A minibinder against hypoxanthine phosphoribosyltransferase

The target was hypoxanthine phosphoribosyltransferase, with the sequence: MNNDIAKVLISEEQLQAKVAELGAQISRDYEGKDLLLVSILKGSVVFMADLMRAITEPCSIDFMVVSSYGGANTTSTGLVKIVKDLDQDLSGKDVLIVEDILDTGVTLSHLVPMLKLRRPNSVRLCTILSKPSRRKVDIEPDYCGFEVPDEFVVGYGLDYDEKYRNLPYVGVLKPEVYSK

The starting minibinder was: MKLILAEDVERKGRNYIVYVFKRDDDDDDDDDDDDDDDDDYYLYVVYDDDDNSWYAYYSDDYDDYDDILDIIQNQ

Structure prediction before any mutation:
Amino acid sequence: MNNDIAKVLISEEQLQAKVAELGAQISRDYEGKDLLLVSILKGSVVFMADLMRAITEPCSIDFMVVSSYGGANTTSTGLVKIVKDLDQDLSGKDVLIVEDILDTGVTLSHLVPMLKLRRPNSVRLCTILSKPSRRKVDIEPDYCGFEVPDEFVVGYGLDYDEKYRNLPYVGVLKPEVYSK
Amino acid sequence: MKLILAEDVERKGRNYIVYVFKRDDDDDDDDDDDDDDDDDYYLYVVYDDDDNSWYAYYSDDYDDYDDILDIIQNQ
């Protein structure tokens, strides 16, 4: 697994320090509020677990699973069904979306309007990684850990073909692993 | 994204709420020298009121949500 990694972009120690910093910032900003952390599985699972433990204000967590939806070959493209929806009522809650990486932003551009229809008090975005060079929509995180270059990153929950999620760092995957 | 339609729809005995959002195009409306079709982006959010399911779909065509409901219903 480490033999497939060209370089370490963000060490375990750097990730731990950043998560503590973000947790402290979020704790201050959400003091006295009904904070709900929301993630889309599976990539965000590691960051969500670390972040919630770094937040010192009361908070709840919830998760969504989304999938492509349609007939045998949907030509409409982009139809998404929420396969596992939130268990909690969002009315009046302060919602913080917690994601592993913001690259194109397209998935979140679908999700945010959908969540706002449920009448939360607020909806904001926290990502541990951002890849601004890949952005396709006008969306930016309210809290951001690290900007990363336009390279294939894995680790800290991010995968290639369901592998590498358990790496304690963020690394660049060697091209020969993903390019055939 | 700007909400431009919210409509209760009954179709084939099922009840939906259809929300249509258009890209916030404040920087795109004035540009007619190259109207790349990415400026005609619509997000359809569909709530099935009978089973509490949510769907999202994007399209470059505003008035085509009947096709989206057909896709949802034909699963």

All structures and effects on binding described here were predicted by computation, and none was measured.

The first design, Y19L+Y41R, was predicted to be damaging relative to the start. The binder's strand residue Tyr19 had rested on Leu117 of a target helix, while its loop residue Tyr41 had grazed the target's Ser109. The variant could not be placed reliably on the target. Leucine may have reached Leu117 less well, but the new charge at position 41 could also have mattered.

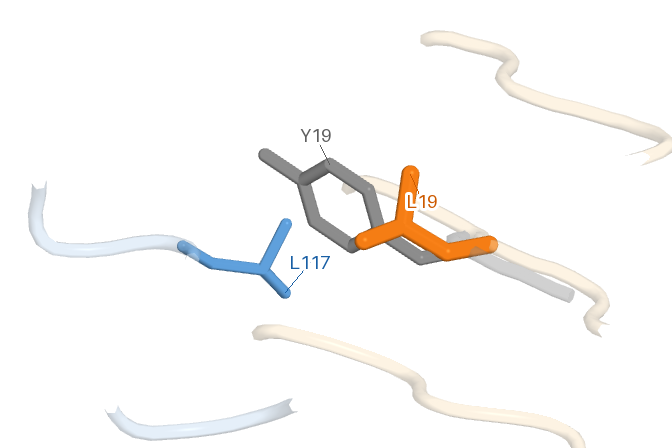
Y19L laid onto the earlier pose near target Leu117, with the old side chain in gray, the new one in orange and the target in blue. Only one of the repeated predictions is pictured each time, with dashes for its possible hydrogen bonds; the text goes by what most predictions agree on, which may be fewer bonds.

M1L+V45F+Y55W was also predicted to be damaging. On the binder, Met1 had touched target Pro113, Val45 in the third strand had met target Met114 and Leu117, and Tyr55 in the fourth had lain against target Leu79 and Lys81. No dependable pose emerged. All the replacements were hydrophobic, so size or shape may have been the difficulty.

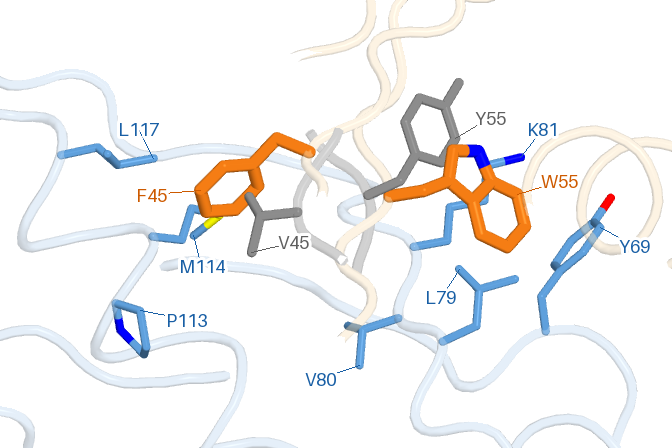
Y55W and V45F with target residues including Leu79, Lys81, Met114 and Leu117.

F21M+I68L+I72Y was predicted to be tolerated, and the start remained the running best. Methionine at binder position 21 kept the phenylalanine's contacts with target Pro113 and Leu117, suggesting that this patch did not require a ring. In the binder's helix, position 68 made no lasting contact either way, and Tyr72 met target Lys81 where isoleucine had met Leu79. Elsewhere, binder Tyr58 gained a hydrogen bond to the backbone of target Ser109, while binder Leu43 and Ile71 lost some packing.

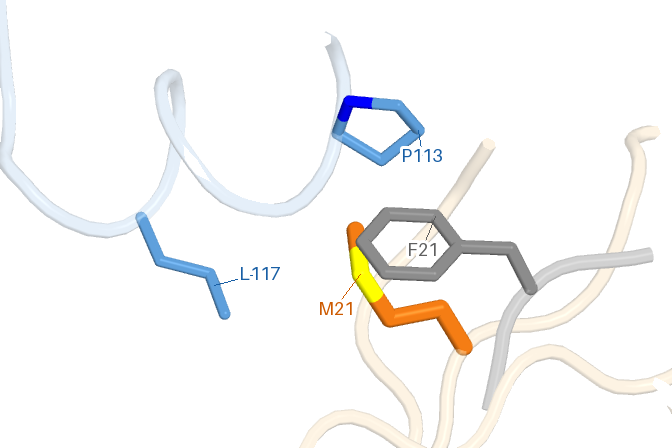
F21M beside target Pro113 and Leu117.

The prediction for W54M+Y58H was that it would be damaging. Trp54, in the binder's fourth strand, had formed a backbone hydrogen bond with target Ile82 and nestled among Ile82, Met114, Leu117 and Arg118. Binder Tyr58 had leaned on target His110. The variant's placement was uncertain. Methionine plausibly could not span the target's strand and helix as the broad indole had, although the mutations were not tested apart.

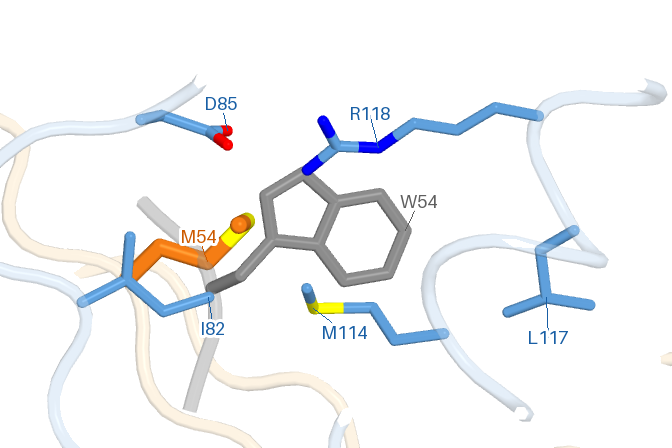
W54M among target Ile82, Asp85, Met114, Leu117 and Arg118.

Y41F+Y55E was predicted to be damaging and gave no trustworthy pose. It removed a hydroxyl from binder Tyr41, near target Ser109, and replaced the ring lying on target Leu79 and Lys81 with a carboxylate. Glutamate might seem a natural partner for lysine, but it would offer the neighbouring leucine little nonpolar surface.

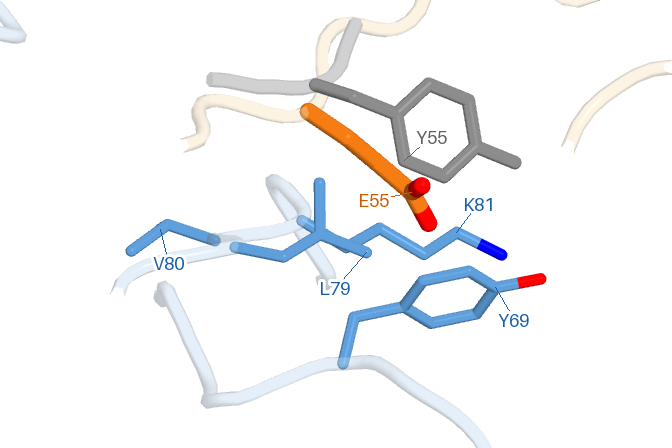
Y55E laid onto the earlier pose, with target Tyr69, Leu79, Val80 and Lys81.

Y55M+I71T, again made on the starting design, was predicted to be damaging. Binder Tyr55 and the helix residue Ile71 had both covered target Leu79. A flexible methionine and a small, polar threonine may have weakened that cover, though the complex was too uncertain to show this.

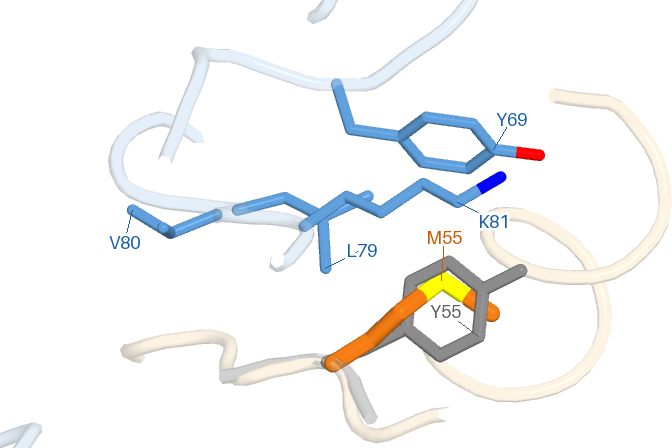
Y55M laid onto the earlier pose, with target Tyr69, Leu79, Val80 and Lys81.

D38Y+A56S was predicted to be strongly advantageous and became the running best. Ala56, in the binder's fourth strand, had offered only a backbone hydrogen bond to target Val80. Serine kept it and added both packing and a hydrogen bond with target His110, whose imidazole is a good partner for a hydroxyl. In the binder's loop, Tyr38 brushed target Lys136, whereas aspartate had made no stable contact. The serine seemed the likelier source of the gain, but neither mutation was tested alone.

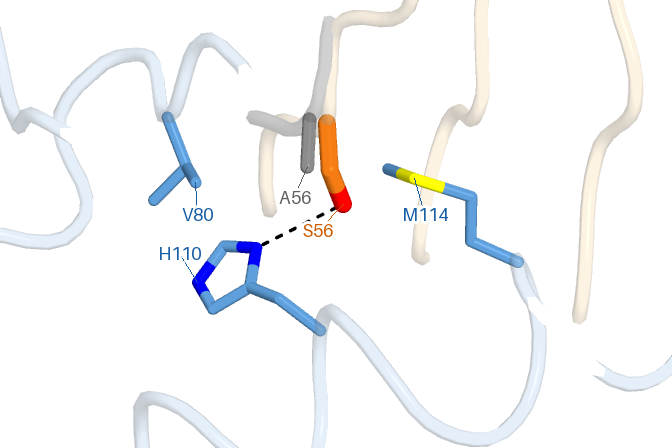
A56S with target Val80, His110 and Met114.

On this new background, Y58R+Q75R was predicted to be damaging. Binder Tyr58 had been hydrogen-bonded to target Ser109 and packed against His110, whereas arginine only skimmed the target's Thr77, Gly78, His110 and Val137. At the binder's end, Arg75 kept little of glutamine's contact with target Tyr69. Closer packing of binder Tyr38 on target Lys136 apparently did not compensate.

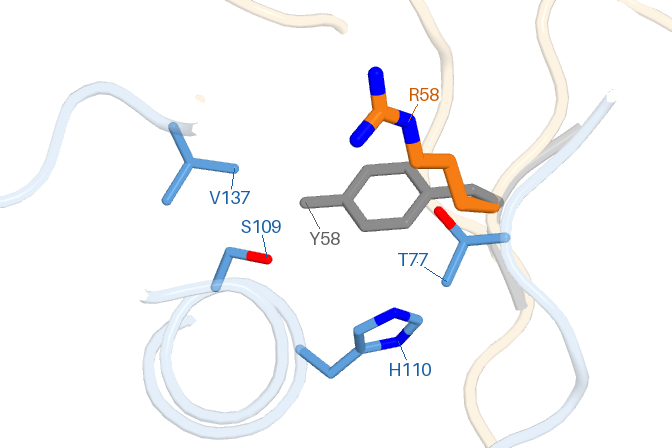
Y58R with target Thr77, Ser109, His110 and Val137.

Y58R+I72P was likewise predicted to be damaging. Here binder Arg58 made a backbone hydrogen bond with target Gly78 but again lacked the tyrosine's contacts. Binder Pro72 lost the isoleucine's contact with target Leu79, and proline may also have disturbed the helix. Together, the two arginine designs suggested a preference for tyrosine at position 58.

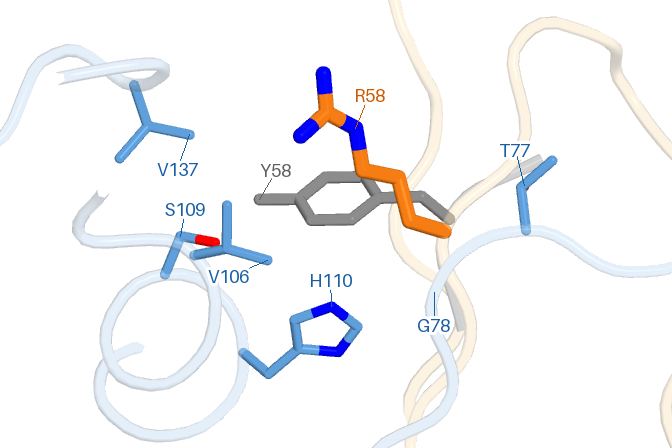
Y58R with target residues including Gly78, Ser109 and His110.

With Y38T+S56Y, the effect was predicted to be damaging. Binder Tyr56 retained the backbone bond to target Val80 and packed against Val80, Ile82 and His110, but lost the hydrogen bond to the histidine. The bond from binder Tyr58 to target Ser109 also disappeared, as did the light touch of position 38 on target Lys136. Fresh packing arose on target Tyr69 and Leu79, so added nonpolar contact seemed a poor substitute for well-placed polar bonds.

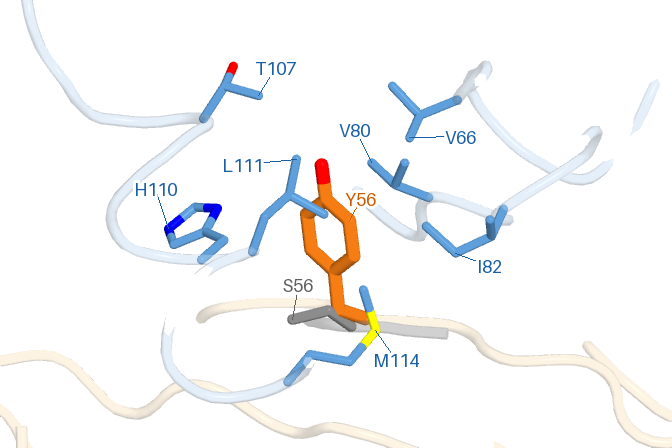
S56Y with target residues including Val80, Ile82, His110 and Met114.

S53E+Y57L was predicted to be advantageous and was carried forward as the running best. Both positions lay in the binder's fourth strand. Ser53 had scarcely reached target Lys81, whereas the longer, negatively charged glutamate formed a salt bridge with it. Leu57 kept the tyrosine's contact with target Leu79 and gave up that with Gly78. Further along, backbone hydrogen bonds appeared from binder Tyr58 to target Thr77 and from binder Asp60 to target Thr75. The charge pair, the extended backbone pairing or both could have accounted for the gain.

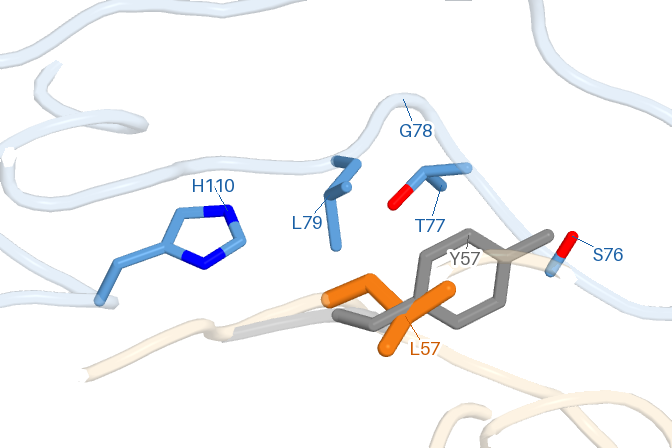
Y57L with target Ser76, Thr77, Gly78, Leu79 and His110.

L5G+D24P+D39K was predicted to be advantageous too, and took over as the running best. Neither position 5, in the binder's first strand, nor loop positions 24 and 39 held a steady contact with the target before or after. The contacts therefore did not explain the result, though an indirect effect on the binder's shape or charge was possible.

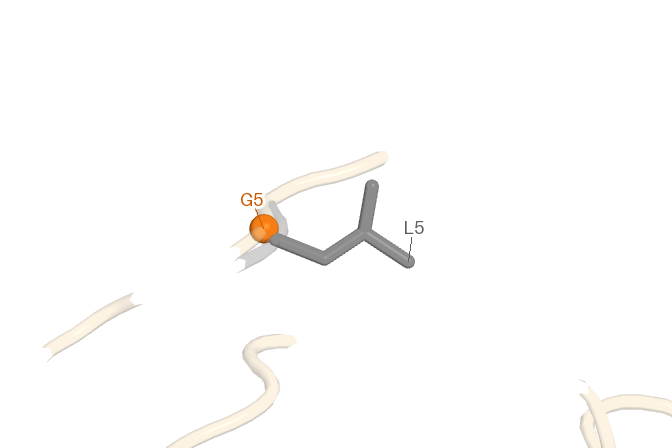
L5G, with no target residue close enough to be drawn.

D37T+Y41P was predicted to be tolerated, but was not kept. In the binder's loop, Asp37 had packed on target Lys136 and shared a backbone hydrogen bond with it, while threonine merely grazed target Gly78. Binder Pro41 lost a faint contact with target Thr75. Meanwhile binder Tyr38 traded target Val137 for Lys136, suggesting that the loop had more than one acceptable arrangement.

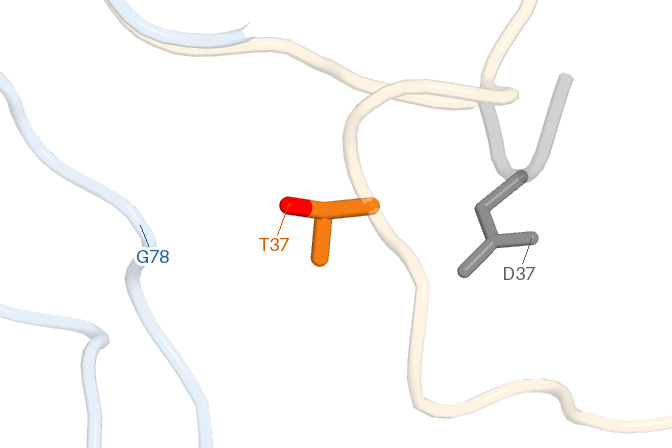
D37T near target Gly78, with the old binder laid onto the new pose.

M1N+F21I was predicted to be damaging. The polar Asn1 of the binder retained little of methionine's packing on target Pro113, and Ile21 reached that proline but no longer target Leu117. Binder Trp54 also lost Leu117, although binder Leu3 moved against it. Since methionine at position 21 had touched both target residues, reach may have mattered more there than aromatic character.

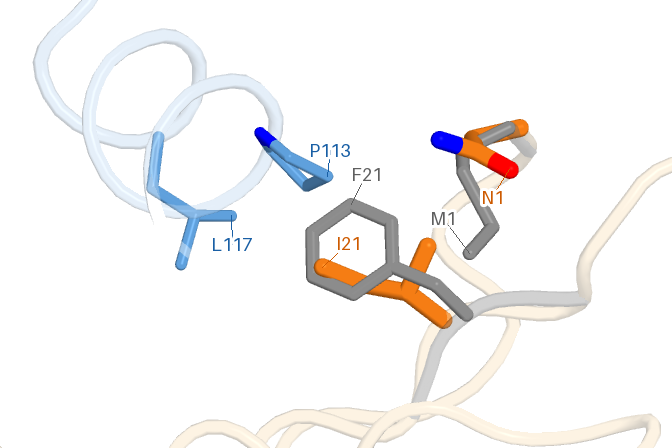
F21I and M1N with target Pro113 and Leu117.

L3R+L43I+E53D was predicted to be severely damaging. Leu43, in the binder's third strand, had sat against target His110 and Pro113, but isoleucine, branching nearer the backbone, touched them only lightly. Binder Arg3 brought a charge near the hydrophobic target Leu117, and binder Asp53 preserved the salt bridge with target Lys81. Loop packing on target Lys136 and Val137 was also lost. A poorer fit against the target helix was a plausible cause, though no mutation was isolated.

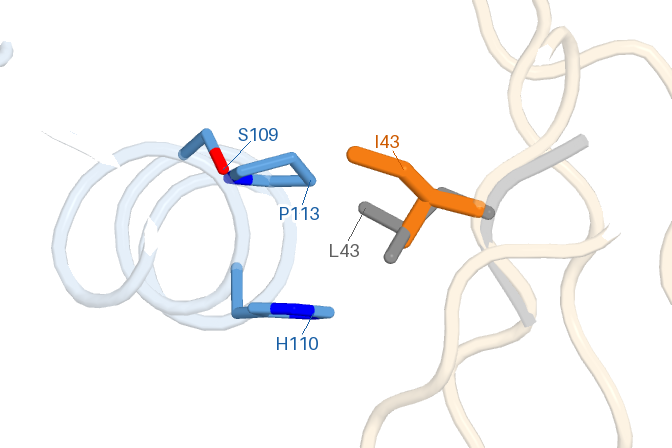
L43I with target Ser109, His110 and Pro113.

The best design overall carried L5G+D24P+D38Y+D39K+S53E+A56S+Y57L. This combination was predicted to be strongly advantageous over the start, with a confidently modelled interface. Its sequence was: MKLIGAEDVERKGRNYIVYVFKRPDDDDDDDDDDDDDYKDYYLYVVYDDDDNEWYSLYSDDYDDYDDILDIIQNQ

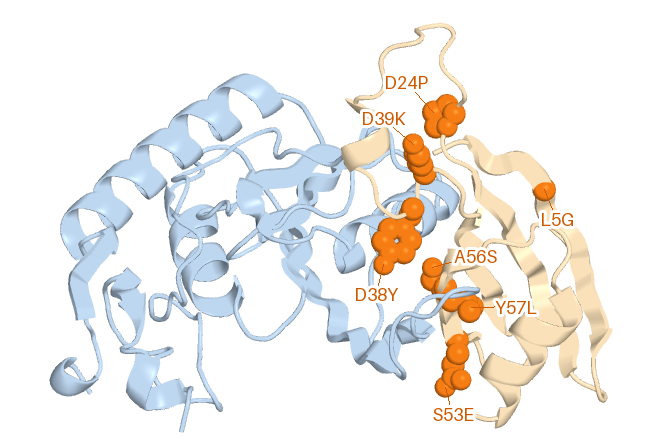
The whole final complex, with the target in pale blue, the binder in pale orange and side chains that differ from the start as orange spheres.

The predictions favored a binder whose fourth strand and following loop paired with the target backbone, joining binder positions 54, 56, 58 and 60 to target Ile82, Val80, Thr77 and Thr75. Along that strand they favored an acid at 53 for target Lys81, tryptophan at 54 between the target's strand and helix, and tyrosine at 55 and leucine at 57 over target Leu79. A small hydroxyl at 56 suited target His110, and tyrosine at 58 suited target Ser109 and His110.

They also favored nonpolar cover of the target helix around Pro113, Met114 and Leu117, supplied by binder Met1, Tyr19, Phe21, Leu43 and Val45, with binder Ile71 and Ile72 on target Leu79. Because mutations always came in groups, the cautions were inferences. The predictions argued against bulk at binder position 56, arginine at 58, replacement of Trp54 or Tyr55, and side chains that were more polar or had less reach where the binder met the hydrophobic face of the target helix.